The target, a GyrI-like domain-containing protein from Cytophagales, had the sequence: MQVKEVHPINFLFHRVETTLGELQQFLPVGQQLFAEAVARGHFVAGPVHWHYIGFTDVTKPFTLEIALPVREIPKEYDGQFQYKRTSPFRCVSYVHEGPWDRMPQSYGKMMEYITEHKLSPLAVNRELYINVDMAHPEGNTSEIQIGIA

The starting binder, an antibody Fv, had the sequence: VH: DVQLQESGPSLVKPSQTLSLTCSVTGDSSFIFIWSWIRKFPGNRLEYMGYVSVMESTYYNPSLKSRISITRDTSKNQYYLDLNSVTTEDTATYYCANYPLSYWGQGTLVTVSA VL: DIVLTQSPATLSVTPGNSVSLSCRASQSVSDDLHWYQQKSHESPRLLIKYASILASGIPSRFSGSGSGTDFTLSINSVETEDFGMYFCQQDRSSLTTFGGGTKLEIK

Folding the sequences together gives this model.
Amino acid sequence: MQVKEVHPINFLFHRVETTLGELQQFLPVGQQLFAEAVARGHFVAGPVHWHYIGFTDVTKPFTLEIALPVREIPKEYDGQFQYKRTSPFRCVSYVHEGPWDRMPQSYGKMMEYITEHKLSPLAVNRELYINVDMAHPEGNTSEIQIGIA
Amino acid sequence: DVQLQESGPSLVKPSQTLSLTCSVTGDSSFIFIWSWIRKFPGNRLEYMGYVSVMESTYYNPSLKSRISITRDTSKNQYYLDLNSVTTEDTATYYCANYPLSYWGQGTLVTVSA
Amino acid sequence: DIVLTQSPATLSVTPGNSVSLSCRASQSVSDDLHWYQQKSHESPRLLIKYASILASGIPSRFSGSGSGTDFTLSINSVETEDFGMYFCQQDRSSLTTFGGGTKLEIK
Repeated sequence: MQVKEVHPINFLFHRVETTLGELQQFLPVGQQLFAEAVARGHFVAGPVHWHYIGFTDVTKPFTLEIALPVREIPKEYDGQFQYKRTSPFRCVSYVHEGPWDRMPQSYGKMMEYITEHKLSPLAVNRELYINVDMAHPEGNTSEIQIGIA
Repeated sequence: DVQLQESGPSLVKPSQTLSLTCSVTGDSSFIFIWSWIRKFPGNRLEYMGYVSVMESTYYNPSLKSRISITRDTSKNQYYLDLNSVTTEDTATYYCANYPLSYWGQGTLVTVSA
Repeated sequence: DIVLTQSPATLSVTPGNSVSLSCRASQSVSDDLHWYQQKSHESPRLLIKYASILASGIPSRFSGSGSGTDFTLSINSVETEDFGMYFCQQDRSSLTTFGGGTKLEIK
């Protein structure tokens, strides 16, 4: 469990308003972003991110961004996605090992850490899918970042 | 400050369903997971399972065919249903958050004919 | 399932003396090992989290050490209020498990 500041990153991304019950439909988007980056001659600079923005209540919509780190933002772009460069992001970071459906346990540990250290959580969370093995999900490695003030 | 309180019957007959409620008061906005744990006579603790604020569940494989954990978001209440109980289900039942830092006071449930 | 074995089952101590309680895991739990105290007719109370971090409000005479499979809870200068049951608990795996407990009693 670690407090850190994440430096600005250039992203190629897809943004959508959604709910937790509708997330499965977006699983192909990471692969689509990768294919777009390759088609545009980008260096892919890191793993796919899922950004949960404005998530405060499981019953309400929030902004989901599915984002692929890229080396640079092109001067012109006529495709179906968007580019941005992020601001510095102060967060609590935790590495989740294993299946994604066990992530609530990791979030529980992180929220206790946040409360105990009297940190002020933002409604901005990032999930980084560092190693993905769909056939053997016990081998997945994901980093969870909960934004803090 | 957060407080958890178990409620439900103290006596259940074999083959019936054991149903308990966990009521949560105070500031619980940081709690993502709501757990049920039981302590058998002889001091053995068993983690039964959880429900998350995202409504995902996890159940101890030894109970998987008999257990259901659910929530009512409007009442800040969490429920345990354990079907087809036997005398071996006699225990003190606790609700707790995860990672098990806040516990209710516990409720003894006796399963007896 | 990860099995946690606590020893001894019962430990008798004169107040003022120091003691150590053992918890051994059947496979590595890294530092995802936590210690609880439970007195008669009370719910468990978190003492130590992540092997060595003292929980809020717990006296400094309690300390924890270890990683992987072998863990120790230490009580420096036992006080009369410390008598009761002590449990270790792991949450490295999806199924949380508890040790069988150590009873700390007055000698």

Binder residues are labelled HC (heavy chain) or LC (light chain), with sequential numbering along each chain. All structures and binding effects described here were computed and, however plausible, were not measured.

The site lay mainly on a helical stretch of the target, from Asp101 to Glu116. HC CDR1 lay along target Pro104, Gln105, Tyr107, Met111 and Thr115, while HC CDR2 extended to Leu20 and Val58 in neighbouring target loops. HC CDR3 met target Gln105, Lys109 and Glu112. LC Asp32 and Asp91 formed salt bridges with target Lys109, and LC Lys49 paired with target Glu116. Each mutant was compared with its parent, the best design up to that point.

Mutation of LC serine 94 to alanine, in CDR3, was expected to leave affinity essentially unchanged. Removing the hydroxyl cost a hydrogen bond to target Arg102, but alanine still rested against that residue and kept the backbone hydrogen bond with target Gln105. The hydroxyl therefore appeared to contribute little. The starting design remained the parent.

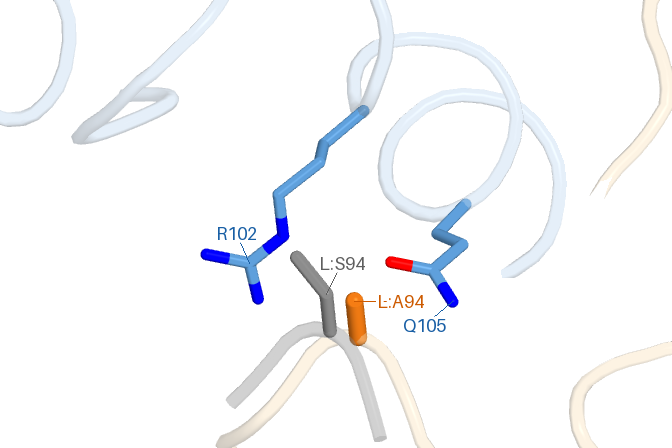
LC serine 94 to alanine is shown beside target Arg102 and Gln105, with the old side chain in gray, the new one in orange and target residues in blue. The close-ups each come from a single predicted structure, whose polar contacts are dashed; the description keeps to bonds found in a majority of the models.

Changing HC valine 53 to tyrosine, in CDR2, had no appreciable effect on predicted affinity. Both side chains contacted target Val58, so the larger ring found no new partner, and HC Phe32 lost its contact with target Tyr107. Valine was retained.

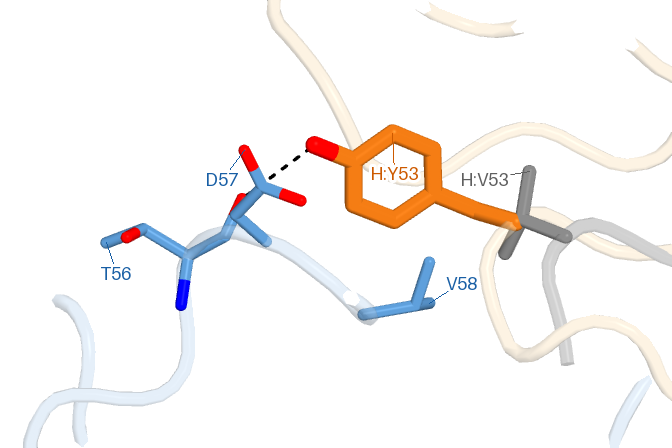
HC valine 53 to tyrosine is shown with target Thr56, Asp57 and Val58.

The CDR1 mutation HC phenylalanine 32 to methionine was expected to enhance affinity. Phenylalanine had lain against target Tyr107 and Met111, whereas methionine lay against Gly108 and Met111. Elsewhere, LC Asp91 added packing against target Lys109. Glycine leaves a shallow hollow on a helix surface, which a flexible side chain may have fitted better than a rigid ring. This mutant became the parent.

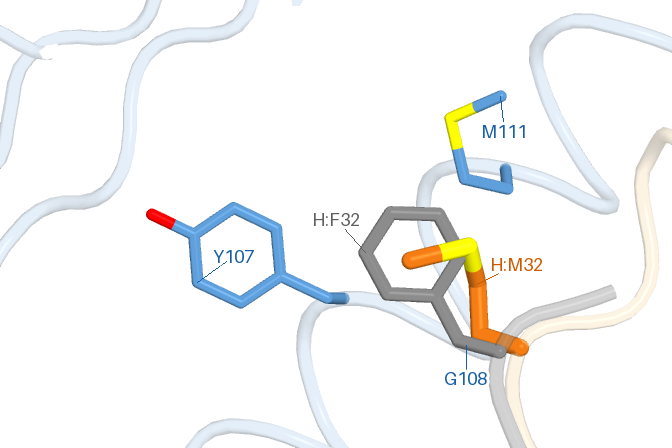
HC phenylalanine 32 to methionine is shown with target Tyr107, Gly108 and Met111.

A mutant combining HC serine 52 to leucine, HC methionine 54 to tryptophan and HC proline 99 to histidine was expected to reduce affinity greatly. In the parent's CDR2, HC Ser52 had grazed target Pro104, and HC Met54 had contacted target Leu20 and Pro104. In CDR3, HC Pro99 had sat against target Lys109 and Glu112. The mutant could not be placed reliably on the target, so its contacts were unknown. Each replacement added bulk, making crowding a possible cause, but none could be singled out. All were discarded.

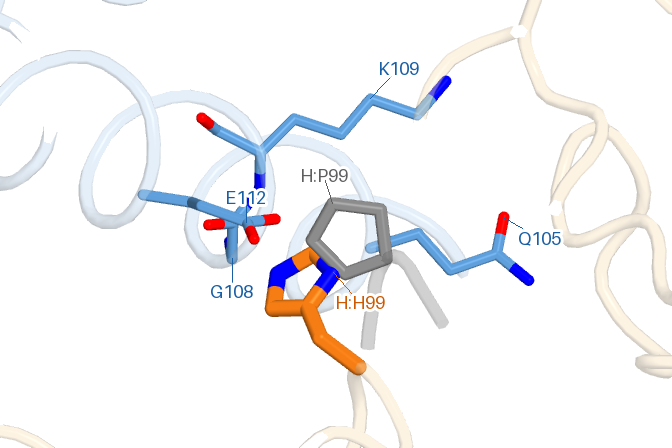
HC proline 99 to histidine is shown with target Gln105, Gly108, Lys109 and Glu112.

Together, HC tyrosine 102 to phenylalanine, LC aspartate 91 to tyrosine and LC serine 94 to tyrosine were expected to reduce affinity sharply. Among these CDR3 residues, HC Tyr102 had only brushed target Glu112, whereas LC Asp91 had paired with target Lys109 and LC Ser94 had hydrogen-bonded to target Arg102. No dependable bound arrangement emerged. Losing a negative charge and putting large rings at these polar LC positions may both have mattered. The parent was kept.

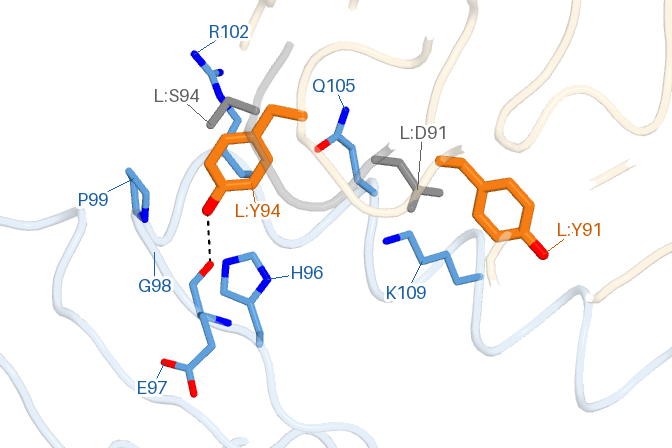
LC serine 94 to tyrosine and LC aspartate 91 to tyrosine are shown with target residues including Arg102, Gln105 and Lys109.

Reduced affinity was expected for HC phenylalanine 30 to valine, in CDR1. The ring had rested on target Thr115, while valine made only glancing contact with target Met111 and Thr115. The smaller, branched side chain probably covered this end of the helix less well, and it was not adopted.

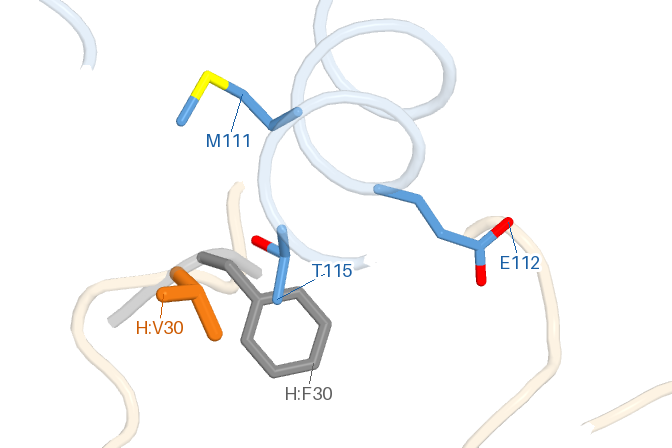
HC phenylalanine 30 to valine is shown with target Met111, Glu112 and Thr115.

Combining HC valine 53 to leucine, HC proline 99 to alanine and HC tyrosine 102 to threonine was expected to reduce affinity severely. In the parent, HC Val53 and Tyr102 had made marginal contact with target Val58 and Glu112, respectively, while HC Pro99 had nestled against target Lys109 and Glu112. Loss of the proline's shape and backbone constraint was thus a reasonable suspect, although the mutations were not separated and the modelled complex was too uncertain to interpret. None was carried forward.

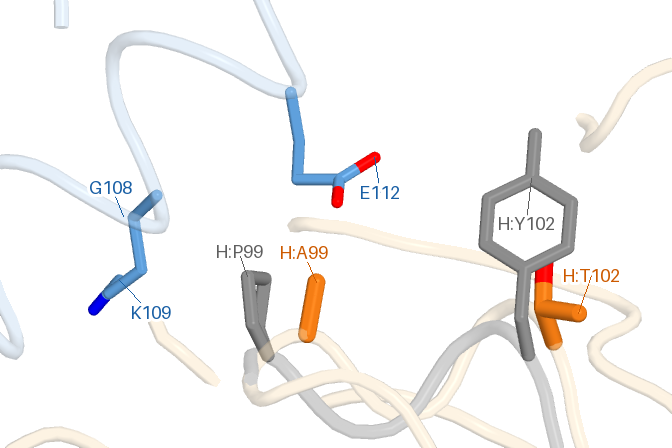
HC proline 99 to alanine and HC tyrosine 102 to threonine are shown with target Gly108, Lys109 and Glu112.

Mutation of HC tyrosine 98 to phenylalanine, in CDR3, was expected to enhance affinity. The ring kept its contact with target Gln105 and now also reached target Lys109. In addition, HC Met32 gained contact with target Tyr107, and HC Pro99 with target Gly108. Without a hydroxyl to accommodate, the ring may have settled more easily against the aliphatic parts of glutamine and lysine. This mutant, which also carried HC Met32, became the parent.

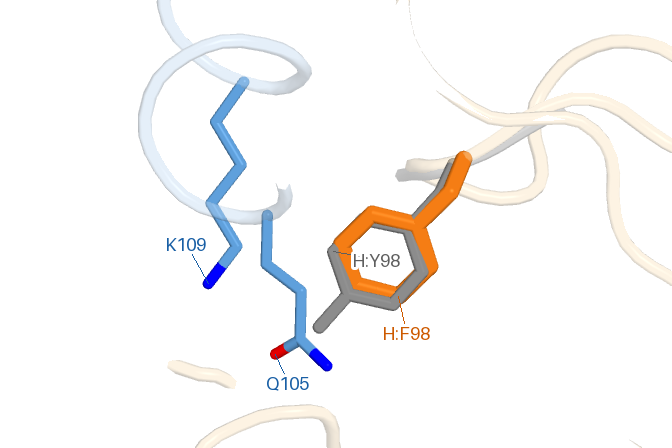
HC tyrosine 98 to phenylalanine is shown with target Gln105 and Lys109.

For LC aspartate 91 to threonine, the expected result was reduced affinity. Threonine made a backbone hydrogen bond with target Lys109 but could not replace the aspartate's salt bridge. The bridge from LC Asp32 to the same lysine also disappeared, as did the contact of HC Pro99 with target Gly108. The carboxylate seemed to help organize its surroundings, and aspartate was retained.

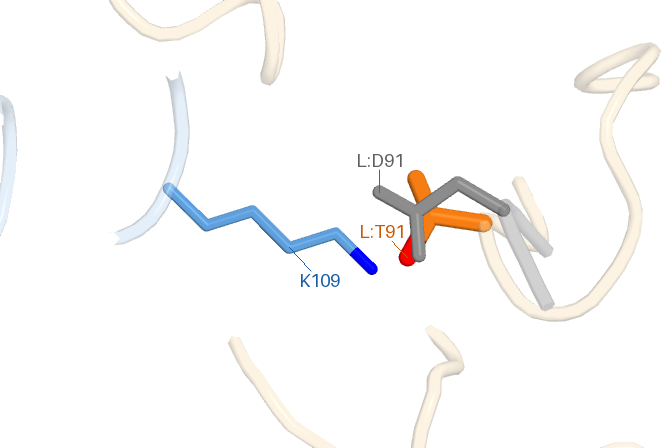
LC aspartate 91 to threonine is shown with target Lys109.

Changing HC phenylalanine 30 to isoleucine was expected to reduce affinity. Isoleucine contacted target Thr115 just as phenylalanine had, so the contacts did not explain the result. Taken with the valine mutant, it suggested that an aromatic ring suited this position better than a beta-branched side chain. Phenylalanine stayed.

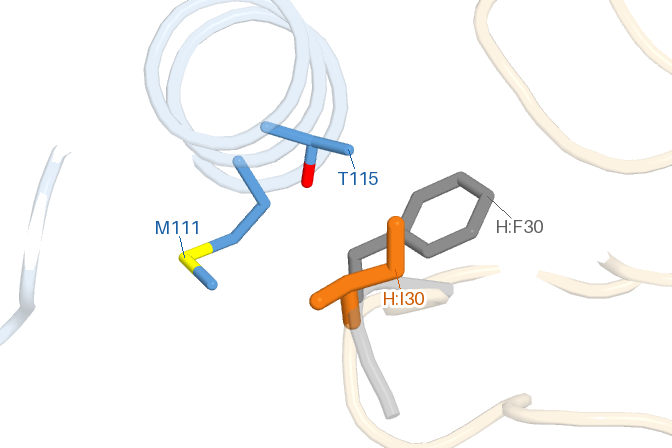
HC phenylalanine 30 to isoleucine is shown with target Met111 and Thr115.

A reduction in affinity was expected from LC aspartate 91 to leucine. Leucine preserved packing against target Lys109 and made a backbone hydrogen bond with it, and HC Tyr58 gained contact with target Arg102. However, the lysine lost its salt bridges to LC positions 91 and 32, and HC Pro99 no longer met target Gly108. As with threonine, neutral contacts apparently could not substitute for charge pairing. The parent was unchanged.

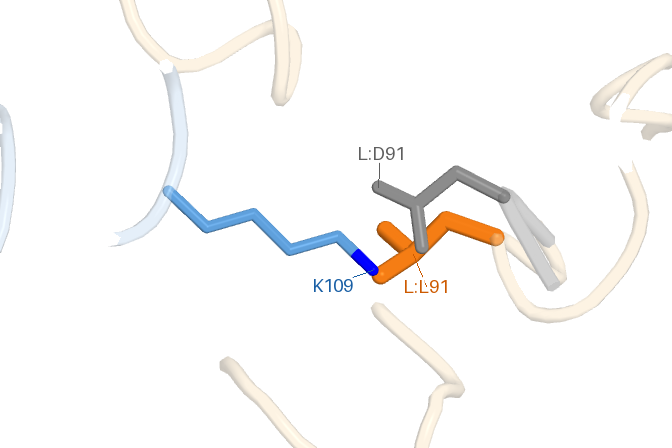
LC aspartate 91 to leucine is shown with target Lys109.

The mutant carrying HC methionine 54 to phenylalanine, HC leucine 100 to tyrosine and LC aspartate 32 to tryptophan was expected to reduce affinity. HC Phe54 kept the methionine's contacts with target Leu20 and Phe55 and added target Pro104 and Tyr107. HC Tyr100 in CDR3, like the leucine before it, made no persistent contact. LC Trp32 in CDR1 lay against target Tyr94 and Lys109, at the expense of the aspartate's salt bridge to Lys109.

Elsewhere, target Glu112 gained a salt bridge from LC Lys49 and a hydrogen bond from LC Tyr50. HC Phe98 exchanged target Gln105 for Gly108, while HC Phe30 and Pro99 lost contact with target Thr115 and Gly108, respectively. The missing charge beside target Lys109 may have outweighed the added contacts, but this was not isolated. The mutant was set aside.

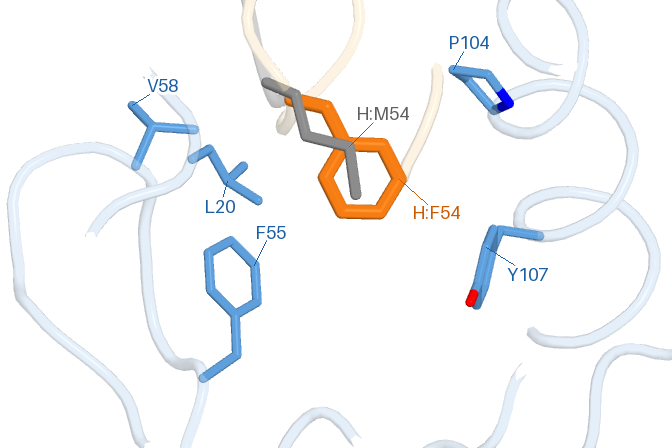
HC methionine 54 to phenylalanine is shown with target Leu20, Phe55, Val58, Pro104 and Tyr107.

On its own, HC proline 99 to methionine was expected to reduce affinity greatly. Proline had fitted against target Gly108, Lys109 and Glu112, whereas the mutant yielded no trustworthy binding geometry. Mutants containing histidine or alanine here had fared similarly, albeit with other mutations present. A compact ring that both shapes the CDR3 backbone and approaches the helix closely could account for all these results. Proline was retained.

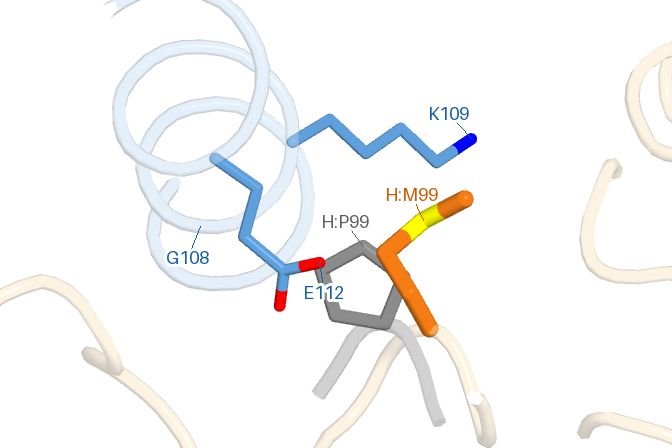
HC proline 99 to methionine is shown with target Gly108, Lys109 and Glu112.

The mutant carrying HC methionine 54 to phenylalanine, HC leucine 100 to tyrosine and LC threonine 96 to phenylalanine was expected to enhance affinity. HC Phe54 kept target Leu20 and Phe55 as partners and added target Pro104, spanning a hydrophobic patch between loops and helix. Neither HC Leu100 nor LC Thr96, both in CDR3, had engaged the target consistently. Now HC Tyr100 lay against target Glu112 and hydrogen-bonded to the backbone of Met111 and Glu112, while LC Phe96 rested on target Gln105.

Target Glu112 again gained a salt bridge from LC Lys49 and a hydrogen bond from LC Tyr50, and HC Tyr58 reached target Arg102. HC Phe30 lost contact with target Thr115, as did HC Ile33 and Phe98 with target Gln105. The same HC mutations had appeared in the LC Trp32 mutant, so the different outcome pointed to keeping LC Asp32, adding LC Phe96, or both. No single mutation could be credited, and all three were kept.

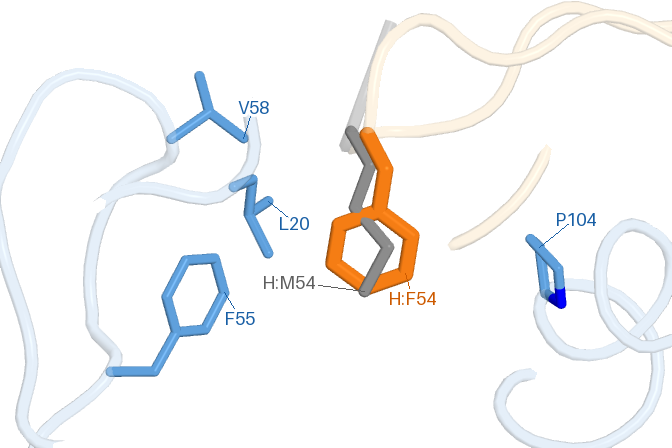
HC methionine 54 to phenylalanine is shown with target Leu20, Phe55, Val58 and Pro104.

This mutant was the best design overall. Together, HC Met32, Phe54, Phe98 and Tyr100 and LC Phe96 were expected to enhance affinity greatly over the start, although the interface was predicted with only moderate confidence.

Its sequence was: VH: DVQLQESGPSLVKPSQTLSLTCSVTGDSSFIMIWSWIRKFPGNRLEYMGYVSVFESTYYNPSLKSRISITRDTSKNQYYLDLNSVTTEDTATYYCANFPYSYWGQGTLVTVSA VL: DIVLTQSPATLSVTPGNSVSLSCRASQSVSDDLHWYQQKSHESPRLLIKYASILASGIPSRFSGSGSGTDFTLSINSVETEDFGMYFCQQDRSSLFTFGGGTKLEIK

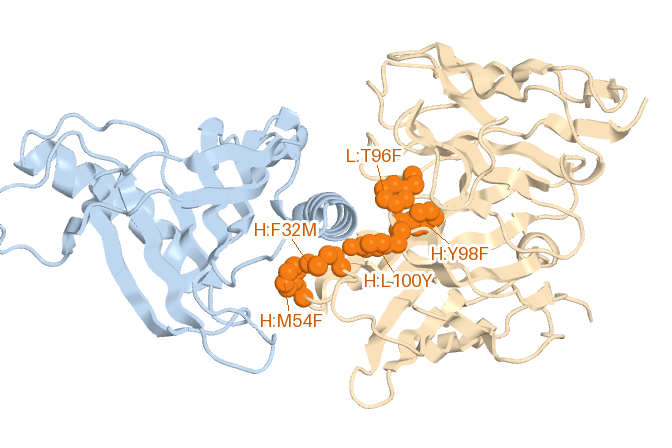
The whole final complex is shown with the target in pale blue, the binder in pale orange and side chains that differ from the start as orange spheres.

Overall, the predictions favored charge pairing along the target helix combined with a close fit around target Gly108. The pairing came from aspartates at LC 91 and, on less direct evidence, LC 32 beside target Lys109, with LC Lys49 facing target Glu112 and Glu116. The fit came from a flexible methionine at HC 32, a nonpolar phenylalanine at HC 98 and a compact proline at HC 99. Further aromatics were favored as a set: HC Phe54 on the hydrophobic patch, HC Tyr100 reaching the helix backbone and LC Phe96 against target Gln105. Alanine at LC 94 and tyrosine at HC 53 were tolerated without benefit. The predictions argued against replacing HC Pro99, placing valine or isoleucine at HC 30, or trading the negative charges around target Lys109 for neutral side chains.